This post follows a small three-helix protein, a minibinder of 74 residues, as it is redesigned against the 30S ribosomal protein S23 from Bacteroidota. The sequence shown for the target may be one domain of the protein.

Target sequence: MFLNLKHKSLDVYLVIRELVKETYKVNILLPVEERFNMIQQIRRAAISVKLNLAEGSTRKSEAERRRFYEISRGSEVEIDAALESAVDLNYFVIEDLNHIGVLLNRCFAMISKMIEK

Starting binder sequence: QSERVRAELRAFIRKTSDDLAKRIARRILNRPTKHDESIIEHYLEVTDGDSDDAKATRKALREIAKQIREERAQ

Predicted starting complex, target first:
Amino acid sequence: MFLNLKHKSLDVYLVIRELVKETYKVNILLPVEERFNMIQQIRRAAISVKLNLAEGSTRKSEAERRRFYEISRGSEVEIDAALESAVDLNYFVIEDLNHIGVLLNRCFAMISKMIEK
Amino acid sequence: QSERVRAELRAFIRKTSDDLAKRIARRILNRPTKHDESIIEHYLEVTDGDSDDAKATRKALREIAKQIREERAQ
Repeated sequence: MFLNLKHKSLDVYLVIRELVKETYKVNILLPVEERFNMIQQIRRAAISVKLNLAEGSTRKSEAERRRFYEISRGSEVEIDAALESAVDLNYFVIEDLNHIGVLLNRCFAMISKMIEK
Repeated sequence: QSERVRAELRAFIRKTSDDLAKRIARRILNRPTKHDESIIEHYLEVTDGDSDDAKATRKALREIAKQIREERAQ
């Protein structure tokens, strides 16, 4: 927002911004009983995707960039696993998660390509 | 869920300008679950708003949650 960093024009960063927004919206659809449990953990994972991608993008070392990108991608896996549990607990049907699912898949694929380089 | 609750949900969806509130109401209308009241309660706890529309939206959802609770206690 305030720093004019190169990563902010990256397609993956734009998708991550939408992922964070959709994750926070989806979390409101969880029951209040999960406020200090599932909701909190999912929010933390969503922010972690963004922060680690952004930090990795500032590193000169390929090894350091890869390390941060792997943490970012691992946080997406955390979101996916938590949402799977939400479906198992009948908080959602899978159709409630179509949009966040599209964003997760796109972001995961983009980050994976960045790691493989 | 009763036809009364369904009619209130449909009217609410038409009237509110809050996209998240619409999403909650559509979910309840299309796929009622035992968590519906708790989901409304969560929305009411984490949202706020001083506009007339926000106040009306919140009031309508409280009334819908109350009806859901009363009907499930039957």

The starting binder lays its second and third helices, and the loop between them, against two neighbouring parts of the target. The first runs from I28 to E33 and is rich in nonpolar residues. The second runs from Y91 to D96 and ends in an acidic residue. From helix 2, the binder's R27 bonds to the backbone of the target's L29 and Y91 and pairs with D96. From helix 3, the binder's H42 bonds to the backbone of I28 and L30, while E45 pairs with R35. The binder's I24 and I39 add nonpolar contact with L29.

Nothing here has been tested at the bench: the structures are computed, and each effect is called from how a structure prediction model rates the interface. Each step tries its substitutions on the baseline, meaning the best design so far.

## Step 1: R27D and E45R

True or false: changing R to D at position 27 and E to R at position 45 strengthens binding to S23.

Result: False; binding is predicted to get weaker, and the baseline stays as it is. In the baseline, the binder's R27 pairs with the target's D96 and bonds to the backbone of L29 and Y91, while E45 pairs with R35. The variant has no reliable modelled placement, so its new contacts can't be read. A likely reason is charge: each substitution sets like against like, D27 facing D96 and R45 facing R35. The two can't be separated here.

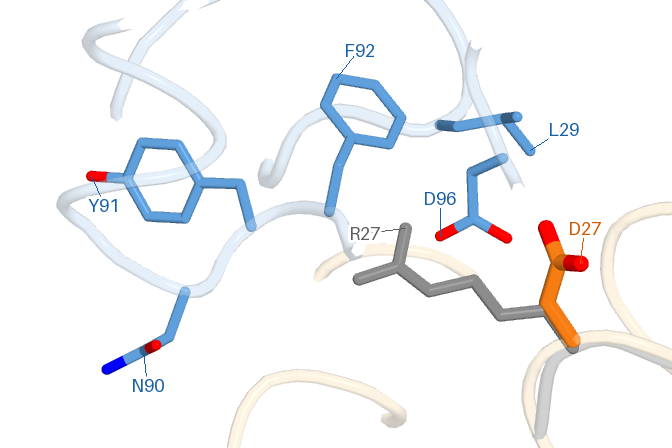
The binder's R27D substitution laid onto the earlier design's pose, with the old side chain in gray, the new one in orange and the target's L29, N90, Y91, F92 and D96 in blue. Here and below, any dashes link polar atoms that lie close in one sampled model; some don't hold up in repeat predictions, and the text doesn't count them.

## Step 2: I24V and R27K

With respect to S23, does the variant with I to V at position 24 and R to K at position 27 bind more tightly than the baseline?

Result: Yes, tighter binding is predicted, and this variant becomes the new baseline. V24 still touches the target's L29. K27 keeps its place beside F92 and D96 and its bond to the backbone of Y91, and it gains contact with L29 while giving up the bond to that residue's backbone. Lysine retains the positive charge that suits D96, which may be why the swap is tolerated. The contacts don't show which substitution brings the gain.

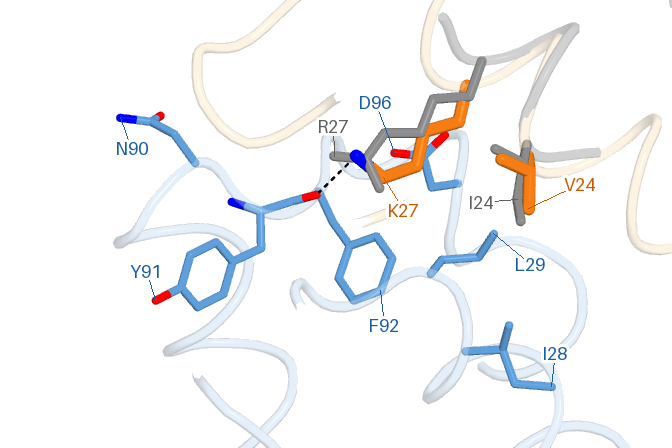
The binder's I24V and R27K substitutions near the target's I28, L29, N90, Y91, F92 and D96.

## Step 3: H35G

Sorry to trouble you, but is H to G at position 35 a favourable change for binding S23?

Result: No, it is predicted to be strongly unfavourable, and the baseline is kept. H35, near the start of the binder's helix 3, rests against the target's P31 and Y91. Glycine has no side chain to replace that contact, and the model no longer settles on a dependable pose. As the only substitution in this step, it points to position 35 itself. The loss of an aromatic ring beside Y91 is a plausible cause.

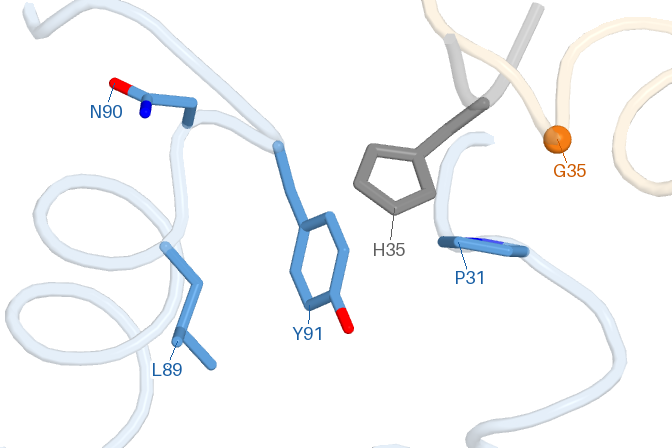
The binder's H35G substitution near the target's P31, L89, N90 and Y91.

## Step 4: R23L and I39V

True or false: R to L at position 23 together with I to V at position 39 strengthens binding to S23.

Result: True, binding is predicted to improve, and the pair is carried forward. The binder's R23 had paired with the target's E22 and touched L29; L23 gives up the charge pairing and lies against K25 and L29. V39 keeps the contacts I39 had with L29 and P31. Elsewhere, the binder's R31 now pairs with D96, though V24 loses L29, K27 loses F92, and S38 loses a side-chain bond to the backbone of V32. Leucine's nonpolar side chain probably suits L29, but the gain belongs to the pair.

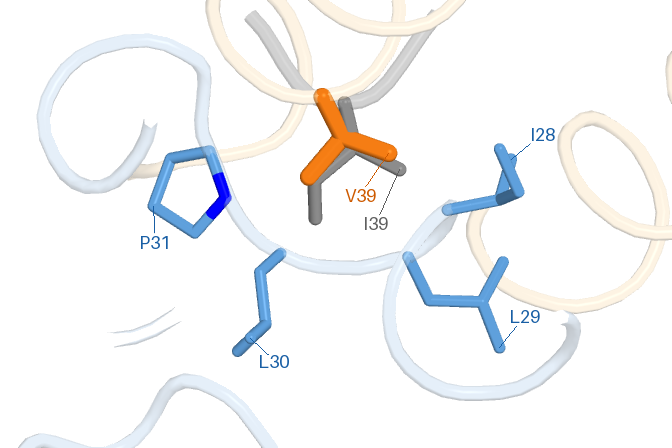
The binder's I39V substitution near the target's I28, L29, L30 and P31.

## Step 5: V39L and E45Q

Does the variant with V to L at position 39 and E to Q at position 45 bind S23 more tightly than the baseline?

Result: No; binding is predicted to be far weaker, so the baseline stands. The binder's V39 touches the target's L29 and P31, and E45 sits against V32 while pairing with R35. With both substitutions in place, no trustworthy arrangement emerges. Glutamine lacks the charge needed to pair with R35, and leucine is larger than valine. Either could contribute, and this step can't say which matters more.

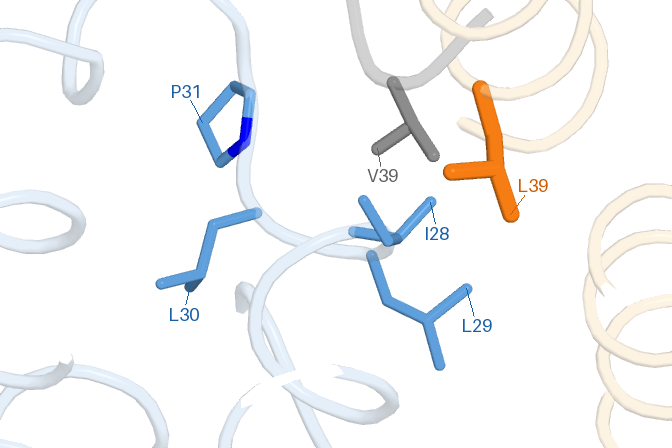
The binder's V39L substitution near the target's I28, L29, L30 and P31.

## Step 6: L20V

May I ask whether L to V at position 20 is a favourable change for binding S23?

Result: Neutral, with no real change predicted, and the baseline is retained. L20, in the binder's helix 2, only grazes the target's I28, whereas V20 makes fuller contact. V24 also regains L29 and K27 regains F92, but R31 loses its pairing with D96. These gains and losses may offset one another.

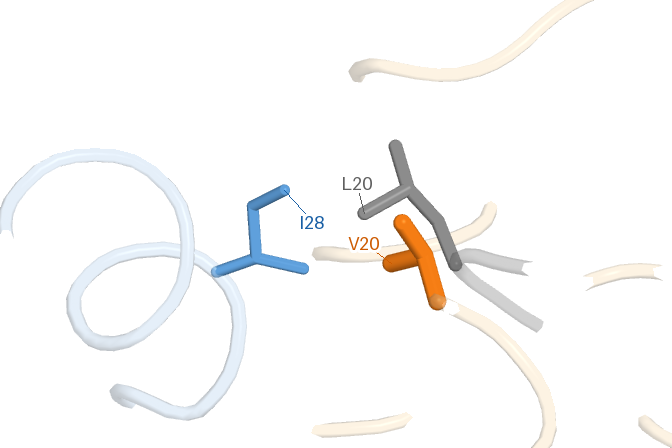
The binder's L20V substitution near the target's I28.

## Step 7: L23I and S38F

True or false: L to I at position 23 with S to F at position 38 strengthens binding to S23.

Result: False; the prediction is weaker binding, and the baseline doesn't move. I23 keeps the contacts L23 had with the target's K25 and L29. At position 38, the backbone bond to V32 survives and the side chain still touches P31, but phenylalanine can't make the hydrogen bond that serine makes to E33. Putting a bulky nonpolar ring beside an acidic residue may be part of the problem, although the substitutions were not tested separately.

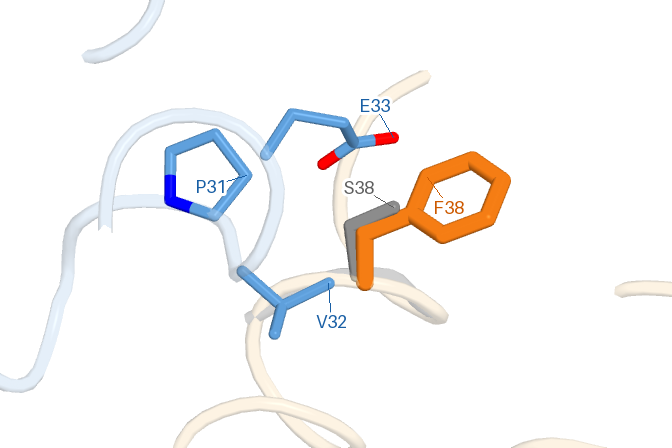
The binder's S38F substitution near the target's P31, V32 and E33.

## Step 8: L23E and R31Y

Would L to E at position 23 and R to Y at position 31 make the binder hold S23 more tightly than the baseline does?

Result: No; weaker binding is predicted, and the baseline remains. E23 still touches the target's K25 but loses L29. In the loop, Y31 keeps contact with V93 but loses the pairing that R31 makes with D96. Contacts from V24 to L29 and from K27 to F92 appear, evidently without making up the difference. The losses of nonpolar contact and of a charge pair both fit the result, and neither can be singled out.

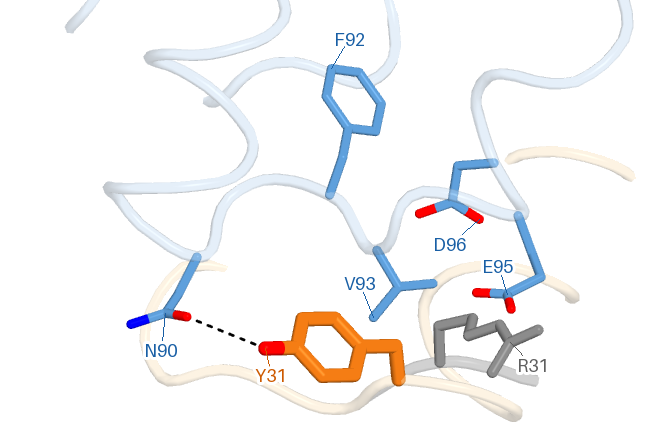
The binder's R31Y substitution near the target's N90, F92, V93, E95 and D96.

## Step 9: E41A and H42R

Could you say whether E to A at position 41 with H to R at position 42 is favourable for binding S23?

Result: No, the pair is predicted to be strongly unfavourable, and the baseline holds. The binder's E41 touches the target's V32. H42 bonds to the backbone of N27, I28 and L30 and lies against I28, V32 and I39. None of this can be traced in the variant, whose pose is unreliable. Arginine brings a long, charged side chain to a largely nonpolar spot, a possible cause, though E41A changes at the same time.

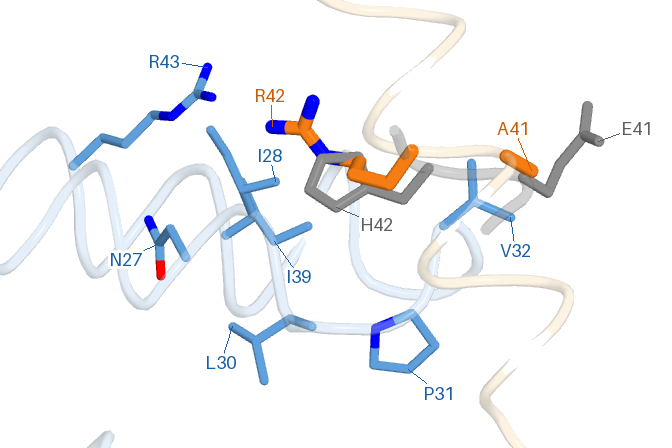
The binder's E41A and H42R substitutions near the target's N27, I28, L30, P31, V32, I39 and R43.

## Step 10: V39I and E45D

True or false: V to I at position 39 and E to D at position 45 together strengthen binding to S23.

Result: False; binding is predicted to be essentially unchanged, and the baseline is kept. I39 still touches the target's L29 but not P31, and the shorter D45 only skims V32 and R35. R31 loses its pairing with D96 and H35 its contact with P31, while S38 gains a side-chain bond to the backbone of V32. On contacts alone one might expect a penalty, so they don't explain the result.

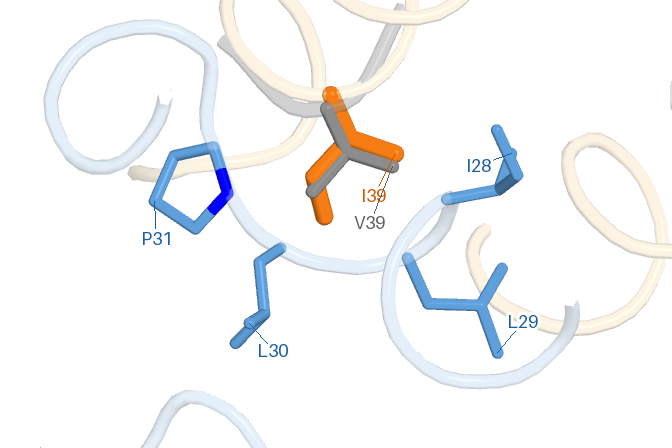
The binder's V39I substitution near the target's I28, L29, L30 and P31.

## Step 11: E41W and E45M

Does the variant with E to W at position 41 and E to M at position 45 bind S23 more tightly than the baseline?

Result: No, binding is predicted to stay essentially unchanged, so the baseline carries on. W41 has no lasting contact with the target, where E41 touched V32. M45 still lies against V32 and R35 but can't form the charge pair. Nearby, H42 gains P31 as H35 loses it, R31 touches D96, and S38 bonds to the backbone of V32. These small gains may compensate for the lost pairing.

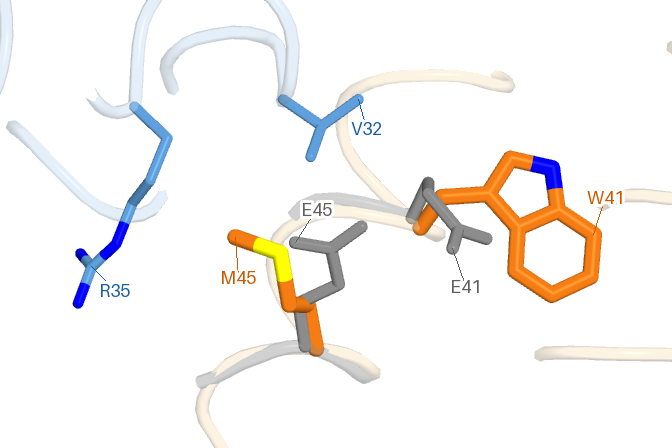
The binder's E41W and E45M substitutions near the target's V32 and R35.

## Step 12: E41D

One more query, if I may: is E to D at position 41 a favourable change for binding S23?

Result: Neutral, predicted to be neither helpful nor harmful, and the baseline stays. D41 keeps the acidic charge and the contact with the target's V32. The only other difference is that the binder's V39 no longer touches P31. So similar a side chain would be expected to change little.

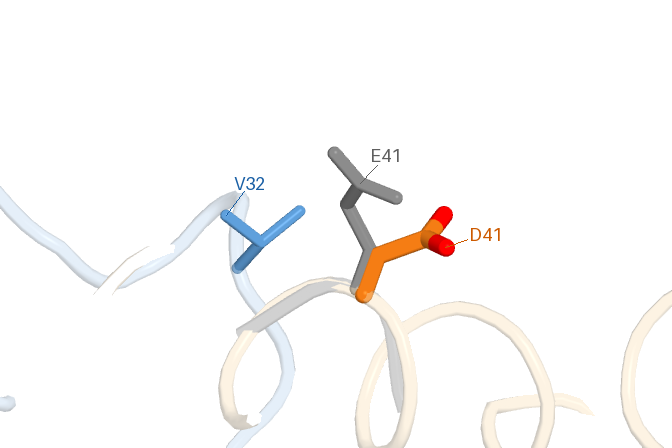
The binder's E41D substitution near the target's V32.

## Step 13: H42N

True or false: H to N at position 42 strengthens binding to S23.

Result: True, improved binding is predicted, and N42 enters the baseline. N42 keeps all the side-chain bonds H42 made to the backbone of the target's N27, I28 and L30. It still touches V32 but gives up I28 and I39. K27 regains F92, while H35 loses P31. Because this is a single substitution, the gain can be assigned to it. Asparagine seems to do the same polar work with a smaller side chain.

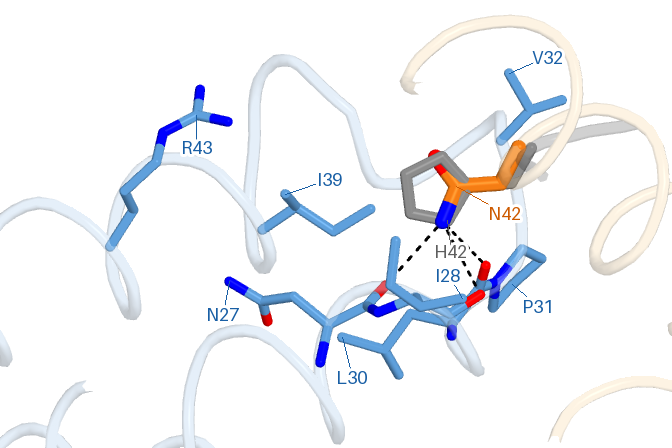
The binder's H42N substitution near the target's N27, I28, L30, P31, V32, I39 and R43.

## Step 14: K27R and N42T

Does the variant with K to R at position 27 and N to T at position 42 bind S23 more tightly than the baseline?

Result: No; binding is predicted to be weaker, and the baseline is unchanged. R27 keeps the target's L29 and its bond to the backbone of Y91 but loses F92. T42 bonds to the backbone of L30 and V32, no longer reaching that of N27 or I28, though it touches I28, as Y43 now does. Threonine's hydroxyl offers less hydrogen bonding than asparagine's amide, which may contribute alongside the change at 27.

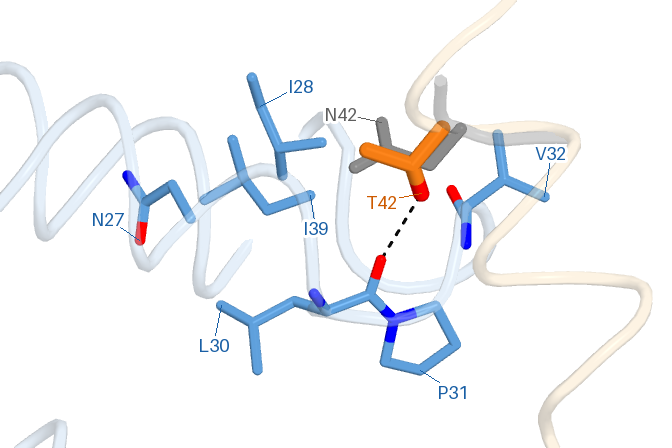
The binder's N42T substitution near the target's N27, I28, L30, P31, V32 and I39.

## Step 15: F12V and E45D

Would you call F to V at position 12 with E to D at position 45 favourable for binding S23?

Result: Neutral; no meaningful change is predicted, and the baseline stays put. Position 12 lies in the binder's helix 1 and has no steady contact with the target before or after. D45 keeps the charge pair with R35 but loses V32. Retaining the acidic charge probably helps to hold the interface steady.

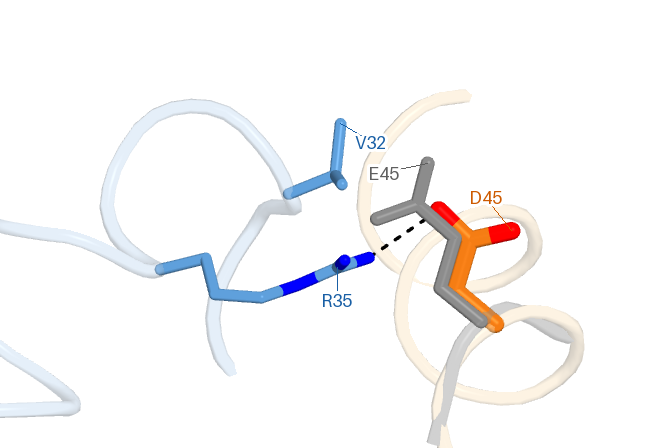
The binder's E45D substitution near the target's V32 and R35.

## Step 16: S38G

True or false: S to G at position 38 strengthens binding to S23.

Result: False; binding is predicted to be essentially the same, and the baseline keeps S38. Glycine loses the serine side chain's contact with the target's P31 and its hydrogen bond to E33. The bond between the binder's backbone and that of V32 remains, and H35 regains P31. The serine side chain therefore seems to add little here.

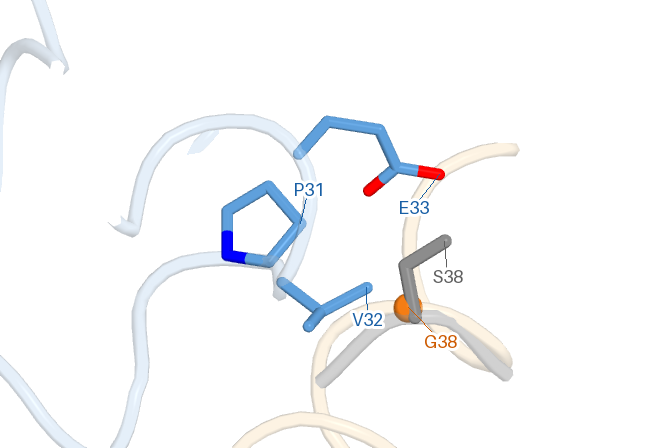
The binder's S38G substitution near the target's P31, V32 and E33.

## Step 17: H35Y and S38T

Does the variant with H to Y at position 35 and S to T at position 38 bind S23 more tightly than the baseline?

Result: No; far weaker binding is predicted, and the baseline is retained. H35 touches the target's Y91, and S38 touches P31 and bonds to E33 and V32. The variant yields no pose firm enough to compare. Tyrosine is aromatic like histidine but larger, so size may matter at 35, yet the added bulk of threonine at 38 can't be ruled out.

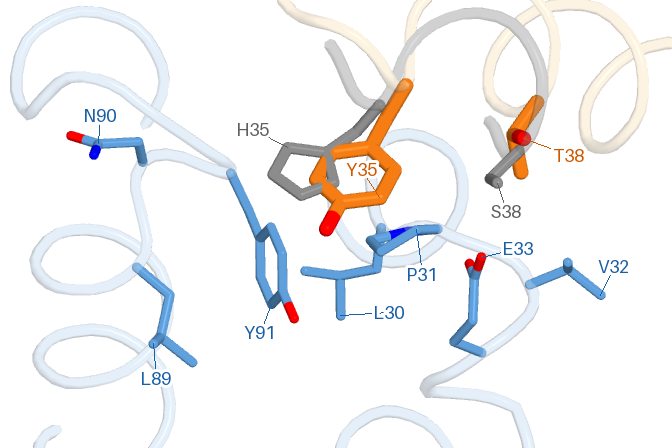
The binder's H35Y and S38T substitutions near the target's L30, P31, V32, E33, L89, N90 and Y91.

## Step 18: N42R and E45D

Might N to R at position 42 with E to D at position 45 be a favourable change for binding S23?

Result: No, it is predicted to be strongly unfavourable, and the baseline stands. N42 bonds to the backbone of the target's N27, I28 and L30, and E45 pairs with R35; the variant's own contacts can't be resolved. E45D appeared in two earlier pairs without a predicted loss, so suspicion falls on arginine, which is larger than asparagine and charged.

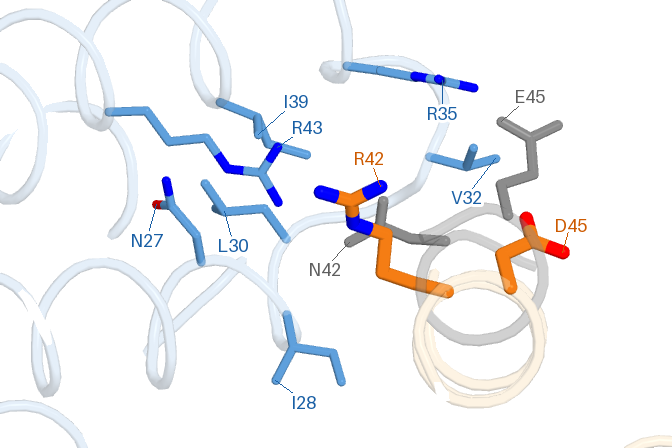
The binder's N42R and E45D substitutions near the target's N27, I28, L30, V32, R35, I39 and R43.

## What this target wants from a binder

The best design is the baseline set at step 13. It carries R23L, I24V, R27K, I39V and H42N, and is predicted to bind far better than the starting design.

Final binder sequence: QSERVRAELRAFIRKTSDDLAKLVARKILNRPTKHDESVIENYLEVTDGDSDDAKATRKALREIAKQIREERAQ

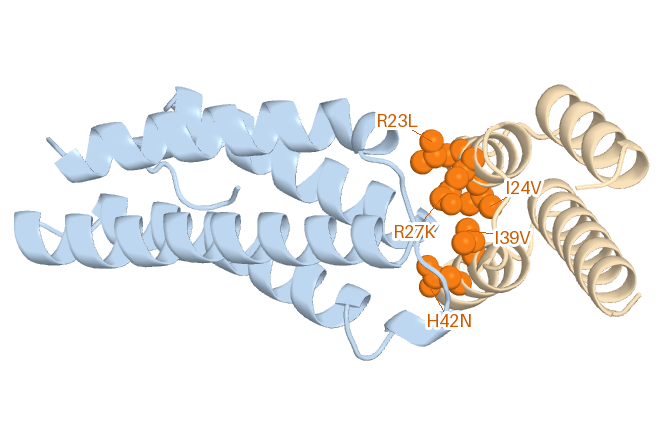
The whole final complex, with the target in pale blue, the binder in pale orange and the side chains that differ from the start as orange spheres.

The predictions favor a small polar side chain at position 42 that can bond to the target's backbone at N27, I28 and L30. Asparagine does this best among those tried; threonine appears in a weaker pair, and arginine in two pairs that fare far worse. Position 35 needs more than glycine, and histidine beside Y91 is the safe choice, since tyrosine was tried only in a failing pair.

Around L29, the predictions favor nonpolar side chains: leucine at 23, and valine at 39, where isoleucine also seems tolerated. Glutamate at 23 and leucine at 39 both belong to losing pairs. Near F92 and D96, a positive charge at 27 looks sensible, with lysine in the best design and aspartate in a losing pair. Arginine at 31 can pair with D96, but its only replacement was tested alongside another change.

Some positions are more forgiving. Position 38 accepts glycine, so its backbone bond to V32 may matter more than its side chain, though phenylalanine and threonine there both came in losing pairs. Position 41 accepts aspartate, and position 20 accepts valine. At 45, an acidic residue suits R35, but methionine was tolerated in one pair, so the charge may not be essential. Arginine there, facing R35, is best avoided.